Client: The target is a DUF3221 domain-containing protein from Eubacteriales: MAYGLINFFNDKNNVTFNAVIVEVKENSILVTPEEGSNELKSADLIVVSIREKTKIIDENKNKLAITDLKENQKVVIYYDGLIAESYPAQILNCHKIKLVS

The starting antibody Fv is: VH: DVQLQESGPSLVKPSQTLSLTCSVTGDDVRFFPWSWIRKFPGNRLEYMGFVDPSDGADYNPSLKSRISITRDTSKNQYYLDLNSVTTEDTATYYCANLNRRYWGQGTLVTVSA VL: DIVLTQSPATLSVTPGNSVSLSCRASQSVKTHLHWYQQKSHESPRLLIKYTSLSLSGIPSRFSGSGSGTDFTLSINSVETEDFGMYFCQQVRDLPYTFGGGTKLEIK

Folding the sequences together gives this model.
Amino acid sequence: MAYGLINFFNDKNNVTFNAVIVEVKENSILVTPEEGSNELKSADLIVVSIREKTKIIDENKNKLAITDLKENQKVVIYYDGLIAESYPAQILNCHKIKLVS
Amino acid sequence: DVQLQESGPSLVKPSQTLSLTCSVTGDDVRFFPWSWIRKFPGNRLEYMGFVDPSDGADYNPSLKSRISITRDTSKNQYYLDLNSVTTEDTATYYCANLNRRYWGQGTLVTVSA
Amino acid sequence: DIVLTQSPATLSVTPGNSVSLSCRASQSVKTHLHWYQQKSHESPRLLIKYTSLSLSGIPSRFSGSGSGTDFTLSINSVETEDFGMYFCQQVRDLPYTFGGGTKLEIK
């Protein structure tokens, strides 16, 4: 029951999109959604906050640090589906970033 | 399916205010920044500024004392007001959403006595 | 303001040949550099965003490279519809300035 509940919450708040890193900052990354993503319809430039709870992994699920991320890398952003409407736009509740290239 | 269309006067006298409207169809001026860009004779492009979703505005410092960019979300329009124009403001004016790759077709404004 | 210097001002090329257009920034813009095409009597068209990122509907013969202060737009096997003006724009710091343009014309 507890395991199913955890997965259920993650599925409900586990919206994803592919993006390219434009810039890596101290506690955030600036990304642009890849062509075809729904997020591109809302914002071409998004700052993704990286907090204590934000997991950064590679495709083999190895843990990474923000210092392992670099501009031009492709990532998958996992977040709660909420994008704050500023310029750049903001994702405040990202729980996972997966490096794919 | 998105269209941006500039409208306003084609001739403005020096010292007057140039006022242009951008009408947007197929998209919503509440989202993304919406900008004004002008092209001078001789093919020089100048970024003038934008209005963003929070009703903030960012202006080219060279224009900051005389430019205003505003929007009306109920009409799905946004506006350029440029005060105290001179003949050096003669240009083709474009409205644009640079993030979504949409530009209006441009409107030539001549500043002449 | 960040000044963008494009060179050459005019580039004459025979269709089928490849060309490179240069954009140099007065200070680093990291990767925040866009390329536009503008044909006569048309609005600018975004070709490449953030230095090297491809866009839907843009032919693959267009590519971008560079970082910091030196940027290149490459056109592999130029086609007759490619002739016109090309502009770079930096989007790192306000104001988001444009380069002076390169005219690509038939040789």
């Amino acid at each position: 029951m507890a395991y199913g509940l955890i997965n259920f919450f993650n599925d409900k708040n586990n919206v994803t999109f592919n993006a390219v890193i434009v810039e890596v900052k101290e506690n955030s990354i600036l990304v642009t959604p890849e062509e075809g993503s729904n997020e591109l319809k809302s914002a071409d430039l998004i700052v993704v906050s990286i907090r204590e709870k934000t997991k950064i992994i590679d495709e083999n699920k190895n843990k990474l640090a923000i210092t392992d991320l670099k501009e031009n890398q492709k990532v998958v952003i996992y977040y709660d589906g909420l994008i704050a409407e500023s310029y750049p736009a903001q994702i405040l509740n990202c729980h996972k970033i997966k490096l794919v290239s | 399916d998105v269209q941006l269309q500039e409208s306003g006067p084609s001739l403005v006298k020096p010292s007057q205010t140039l006022s242009l409207t951008c009408s947007v169809t197929g998209d919503d001026v509440r989202f993304f920044p919406w900008s004004w860009i002008r092209k001078f004779p001789g093919n020089r492009l100048e970024y003038m500024g934008f209005v963003d979703p929070s009703d903030g505005a960012d202006y080219n410092p060279s224009l900051k004392s005389r430019i205003s960019i505003t929007r009306d979300t109920s009409k799905n329009q946004y506006y350029l007001d440029l005060n105290s124009v001179t003949t050096e403001d003669t240009a083709t004016y474009y409205c644009a959403n640079l993030n979504r790759r949409y530009w209006g077709q441009g409107t030539l404004v001549t500043v002449s006595a | 303001d960040i000044v963008l210097t494009q060179s050459p001002a005019t580039l004459s090329v025979t269709p089928g040949n490849s060309v490179s257009l240069s954009c140099r920034a007065s200070q680093s813009v990291k990767t925040h550099l866009h390329w536009y095409q503008q044909k006569s009597h048309e609005s600018p068209r975004l070709l490449i965003k953030y230095t090297s990122l491809s866009l839907s509907g843009i032919p693959s013969r267009f590519s971008g490279s560079g970082s910091g202060t030196d940027f290149t737009l490459s056109i592999n096997s130029v086609e007759t519809e490619d002739f016109g003006m090309y502009f770079c724009q930096q989007v790192r710091d306000l104001p988001y300035t444009f380069g002076g343009g390169t005219k690509l014309e038939i040789k």

Consultant: Every structure and outcome here reflects a computed view of the interface, not a laboratory measurement.

Client: Numbering sequentially along the heavy chain (HC) and light chain (LC), what happens with HC Phe32Val plus LC Lys49Phe?

Consultant: In the starting design, our reference, HC Phe32 in CDR-H1 rests against target Lys41, Ser42 and Ala43. Framework residue LC Lys49 hydrogen-bonds to target Thr32 and forms a salt bridge with Glu35. The mutant ranks far worse and is dropped. It has no reliable placement on the target. Losing either the ring's surface or the charge pair could be responsible.

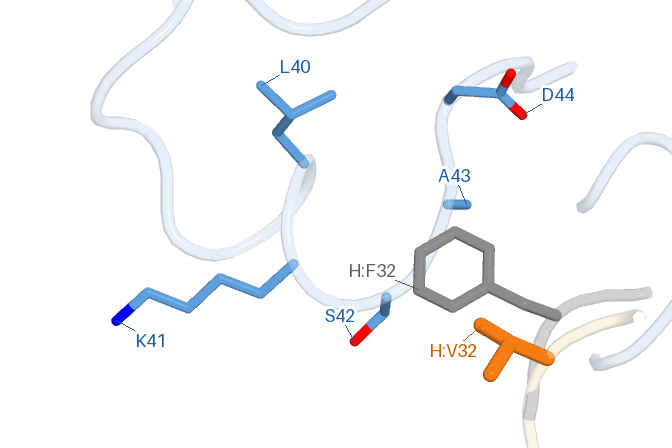
HC Phe32Val beside target Lys41, Ser42 and Ala43, with the old side chain gray, the new one orange and target residues blue. Only one of the repeated predictions is pictured each time, with dashes for its possible hydrogen bonds; only those that persist from model to model count as bonds in the text.

Client: What about HC Asn99Ser?

Consultant: This CDR-H3 asparagine lies against target Asp44. The substitution is predicted to be neutral, so the reference stands. Serine keeps that contact, suggesting that a smaller polar side chain can do the same job.

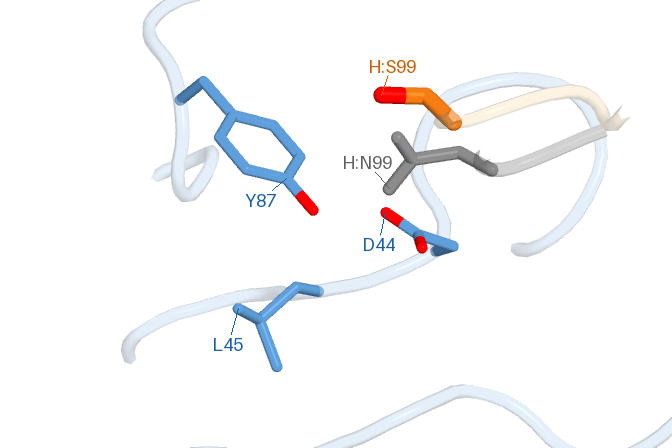
HC Asn99Ser with target Asp44, Leu45 and Tyr87.

Client: And HC Asn99Gly?

Consultant: This removes the side chain that meets target Asp44. Predicted affinity is lower, and asparagine stays. Glycine only grazes that aspartate, and LC Lys49 loses its salt bridge to target Glu35. Since serine is tolerated, the position probably needs some side chain to fill space or steady the loop.

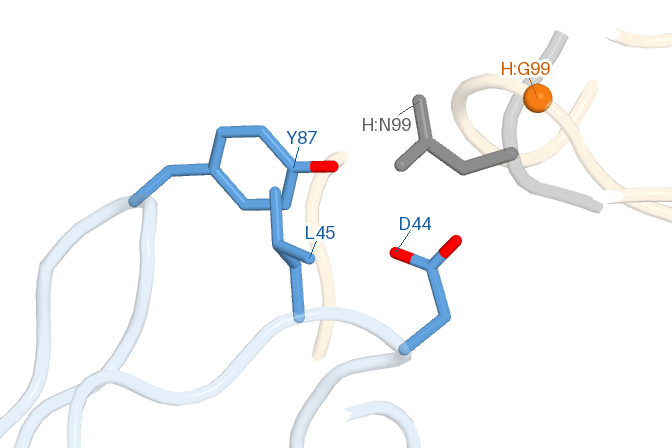
HC Asn99Gly with target Asp44, Leu45 and Tyr87.

Client: How does LC His32Asp fare?

Consultant: The histidine, in CDR-L1, touches target Val22 and hydrogen-bonds to Glu23. The mutant is expected to be a far weaker binder and is set aside. No dependable binding arrangement emerges, plausibly because aspartate puts a negative charge beside the glutamate that histidine partnered.

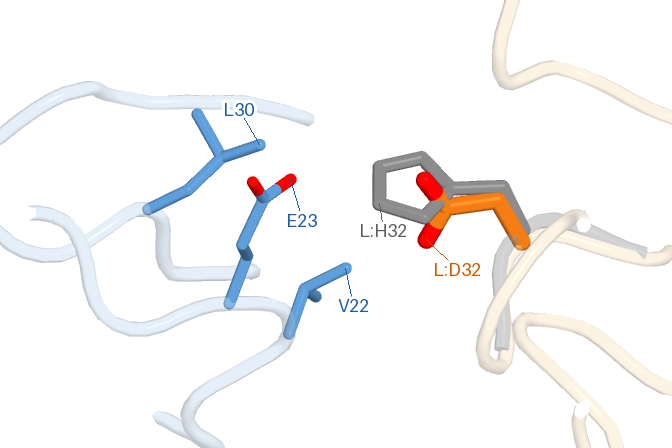
LC His32Asp, overlaid on the reference pose, near target Val22, Glu23 and Leu30.

Client: What does LC Ser56Leu do?

Consultant: This CDR-L2 serine hydrogen-bonds to target Glu35 through both backbone and side chain. The mutant ranks about the same, and serine is retained. Leucine leans on the glutamate instead, while LC Lys30 gains packing against target Glu23. The new packing may offset the lost bonds, or those bonds may contribute little.

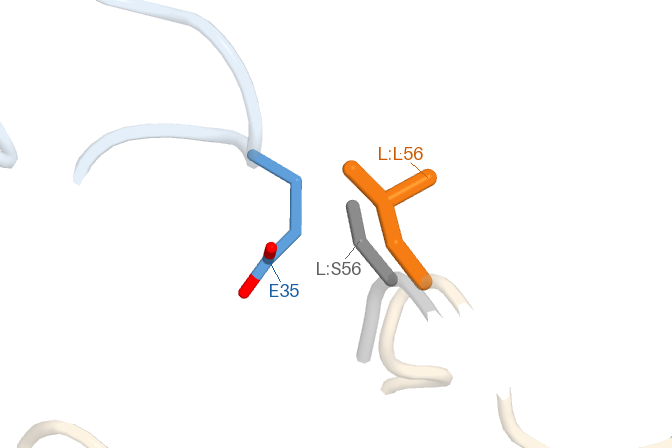
LC Ser56Leu beside target Glu35.

Client: And HC Asp52Glu?

Consultant: The aspartate, in CDR-H2, just brushes target Tyr87. The substitution is predicted to improve binding, and this mutant becomes the reference. The longer glutamate keeps the charge but makes no persistent target contact, so the contacts do not explain the gain.

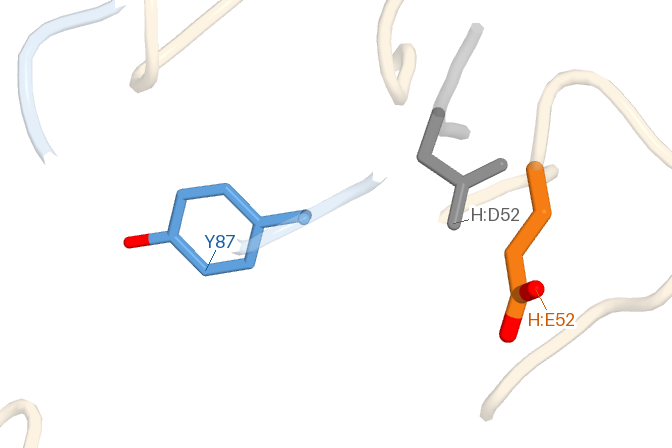
HC Asp52Glu near target Tyr87.

Client: What about HC Phe32Leu with HC Pro53Phe?

Consultant: In this reference, HC Phe32 sits against target Ser42, and HC Pro53 in CDR-H2 hardly reaches target Glu85. The pair is predicted to be deleterious, so neither is kept. Leucine contacts target Ser42 and Ala43, and the new phenylalanine lies against target Glu85. These added contacts do not account for the decline. Losing the aromatic ring at HC 32 or adding bulk at HC 53 might.

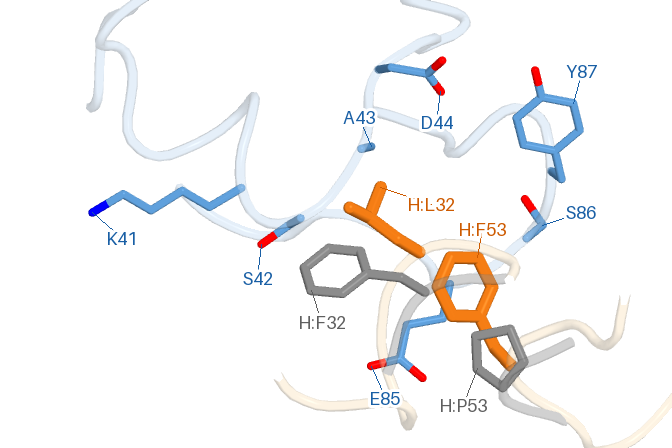
HC Phe32Leu and HC Pro53Phe near target Ser42, Ala43 and Glu85, with the reference overlaid on the mutant's pose.

Client: How about HC Phe31Tyr with LC Tyr96Phe?

Consultant: HC Phe31 in CDR-H1 contacts target Glu85, and LC Tyr96 in CDR-L3 contacts target Tyr87. Predicted affinity is essentially unchanged, and the reference stays. Both rings keep their partners, and LC Ser56 gains packing against target Glu35. Either adding one hydroxyl and removing another matters little, or the effects cancel.

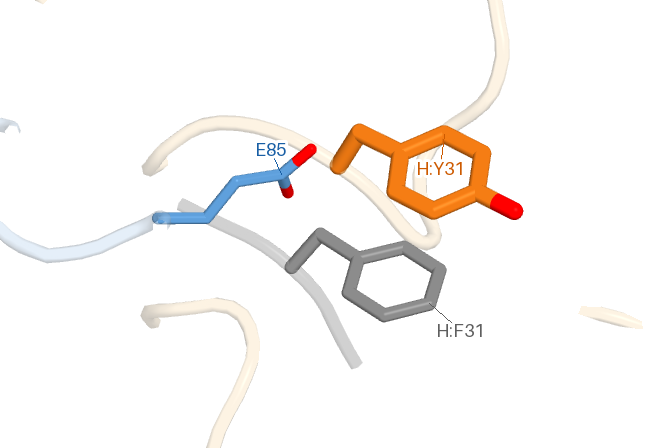
HC Phe31Tyr beside target Glu85.

Client: And HC Phe32Tyr together with HC Asn99Ser?

Consultant: HC Phe32 rests on target Ser42, while HC Asn99 now only skims target Asp44 and Tyr87. This mutant ranks far worse and is discarded. Its position on the target is uncertain. The serine was neutral in the starting design, so suspicion falls on the tyrosine, whose hydroxyl may not fit against the target loop, though a joint effect is possible.

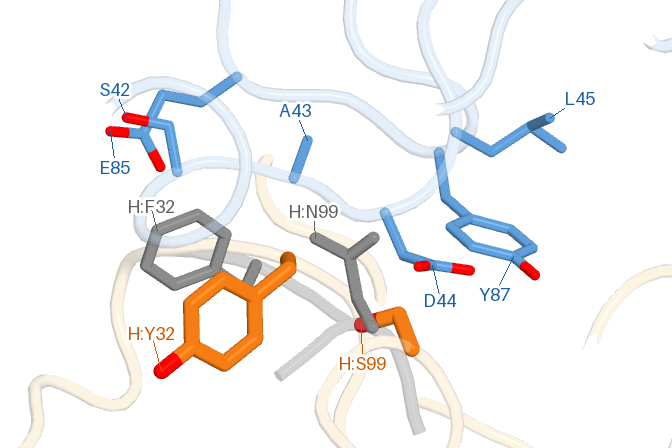
HC Phe32Tyr and HC Asn99Ser, overlaid on the reference pose, near target Ser42, Asp44 and Tyr87.

Client: What does HC Phe31Tyr do alone?

Consultant: It again replaces the ring touching target Glu85. The substitution is predicted to impair binding, so phenylalanine remains. Tyrosine makes the same contact, leaving the cause unclear. Because the mutant that also carried LC Tyr96Phe was neutral, that substitution may compensate for this one.

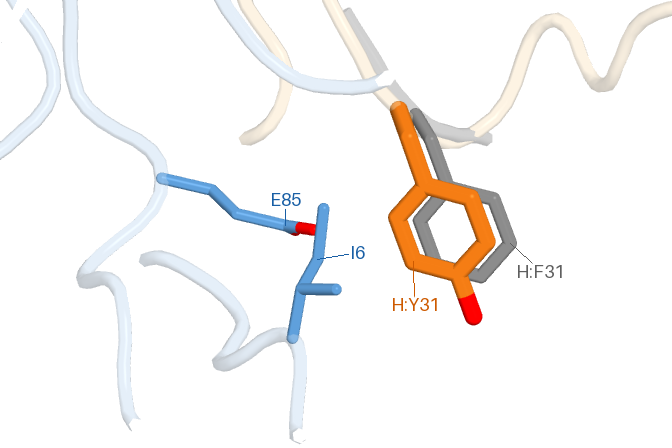
HC Phe31Tyr near target Ile6 and Glu85, with the reference overlaid on the mutant's pose.

Client: What about LC Tyr50Arg plus LC Leu55Glu?

Consultant: Both are in CDR-L2. LC Tyr50 covers target Val22, Thr32 and Leu45, whereas LC Leu55 scarcely meets target Glu35. Predicted affinity is far lower, and both are rejected. There is no trustworthy bound structure to inspect. Arginine probably suits that largely nonpolar patch poorly, and the new glutamate could repel target Glu35.

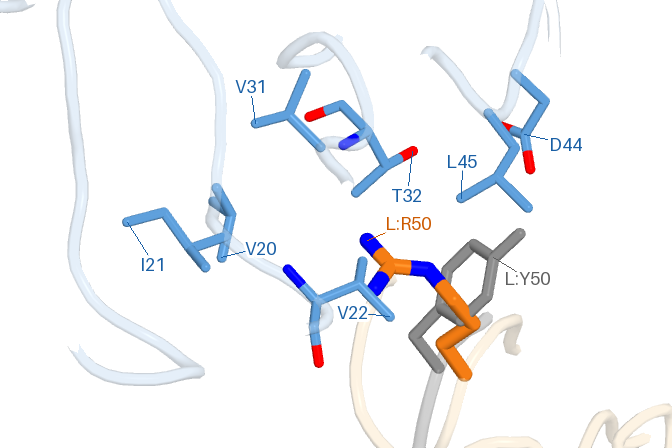
LC Tyr50Arg, overlaid on the reference pose, near target Val22, Thr32 and Leu45.

Client: And LC Tyr50Arg paired with HC Arg101Asn?

Consultant: Besides the tyrosine on that patch, this replaces a CDR-H3 arginine that forms a salt bridge with target Glu35. The combination is predicted to be strongly deleterious, leaving the reference as it is. Again the antibody finds no convincing placement. LC Tyr50Arg is the common suspect, but it never appears alone, and losing the salt bridge could also be costly.

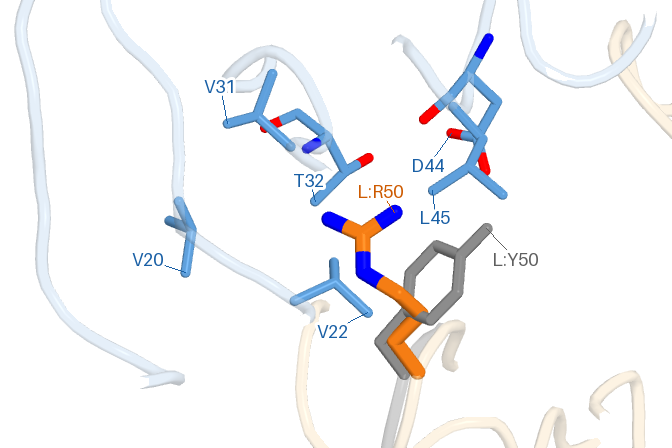
LC Tyr50Arg, overlaid on the reference pose, with target Val22, Thr32, Asp44 and Leu45.

Client: How does LC Val29Ile fare?

Consultant: This CDR-L1 valine has no lasting contact with the target. The mutant ranks level with the reference and is not adopted. Isoleucine also stays off the target, although HC Pro53 picks up a contact with target Ser86. An extra carbon away from the interface probably changes little.

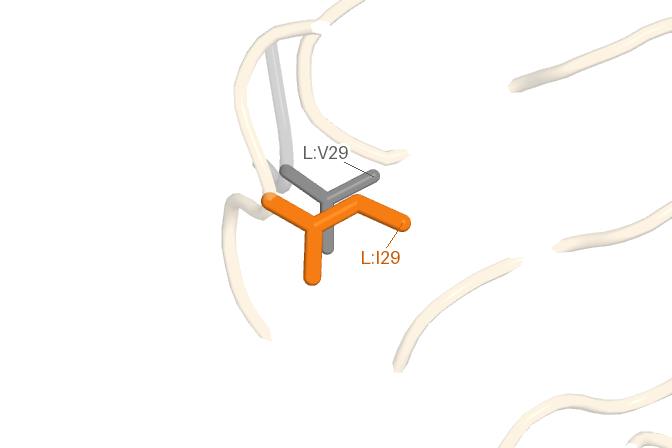
LC Val29Ile, with no target residue close enough to draw.

Client: What about HC Leu98Ser with LC Thr31Lys?

Consultant: HC Leu98 in CDR-H3 has no stable target contact, and LC Thr31 in CDR-L1 lightly touches target Val22 and Glu71. The mutant is expected to be a stronger binder and becomes the reference. The serine hydrogen-bonds to the backbone of target Ser42, and the lysine forms a salt bridge with target Glu71.

The antibody also shifts. HC Val2 and the backbone of HC Gly26 engage target Lys41, HC Asp27 hydrogen-bonds to target Ser42, and HC Phe31 leaves target Glu85. Either new polar pairing, or the broader hold on this loop, could explain the gain.

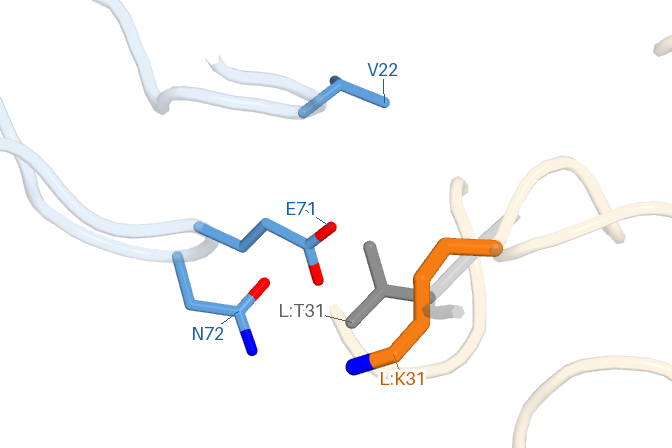
LC Thr31Lys with target Val22, Glu71 and Asn72.

Client: And HC Pro53Ala with LC Tyr96Phe?

Consultant: HC Pro53 now lies against target Glu85, and LC Tyr96 against target Tyr87. The pair is predicted to be beneficial, and both are carried forward. Each new residue keeps the same partner, so the contacts offer no explanation. Alanine may relax CDR-H2, and phenylalanine's apparent compensation earlier suggests that it contributes, but neither is isolated here.

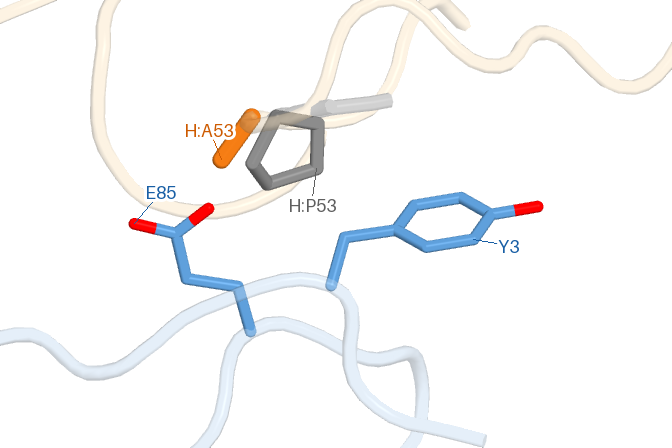
HC Pro53Ala near target Tyr3 and Glu85.

Client: Which design is best overall?

Consultant: The one combining HC Asp52Glu, HC Pro53Ala, HC Leu98Ser, LC Thr31Lys and LC Tyr96Phe. It ranks far better than the start, with a confidently predicted interface. Its sequence is: VH: DVQLQESGPSLVKPSQTLSLTCSVTGDDVRFFPWSWIRKFPGNRLEYMGFVEASDGADYNPSLKSRISITRDTSKNQYYLDLNSVTTEDTATYYCANSNRRYWGQGTLVTVSA VL: DIVLTQSPATLSVTPGNSVSLSCRASQSVKKHLHWYQQKSHESPRLLIKYTSLSLSGIPSRFSGSGSGTDFTLSINSVETEDFGMYFCQQVRDLPFTFGGGTKLEIK

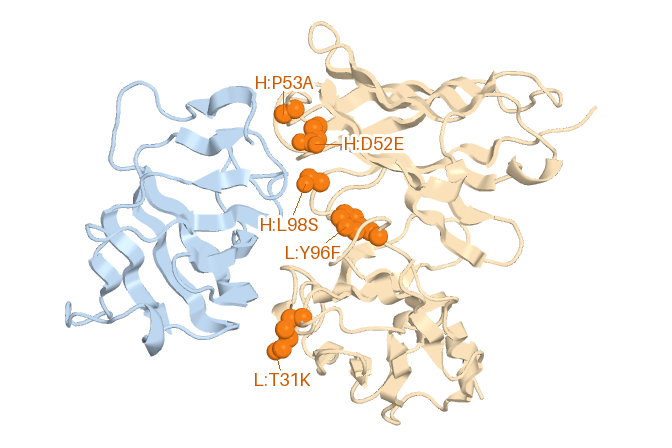
The whole final complex, with the target pale blue, the binder pale orange and side chains that differ from the start as orange spheres.

Client: What does this target want from a binder?

Consultant: The predictions favor aromatic packing surrounded by polar partners. In the best design, HC Phe32 covers target Phe8, Leu40, Ser42 and Ala43, while LC Tyr50 covers target Val22, Thr32 and Leu45. HC Phe31 meets target Ile6, and LC Phe96 meets target Tyr87. The target loop from Lys41 to Ala43 takes hydrogen bonds from the HC Gly26 backbone and from short polar residues, HC Asp27, Asn97 and Asn99.

They also favor positive charges or hydrogen-bond donors facing the target's acidic residues: LC Lys30 and His32 at target Glu23, HC Arg101 at target Glu35, and HC Arg100 at target Asp44. LC Lys49 hydrogen-bonds to target Thr32 and the Pro33 backbone. The bonds first made by HC Ser98 and LC Lys31 are not evident in this final interface, so their direct roles are less certain.

The predictions argue against aspartate at LC 32, glycine at HC 99 and tyrosine alone at HC 31. Every mutant replacing HC Phe32 or LC Tyr50 also ranks worse, usually far worse. Each carries a second substitution, but keeping both rings is the safer choice.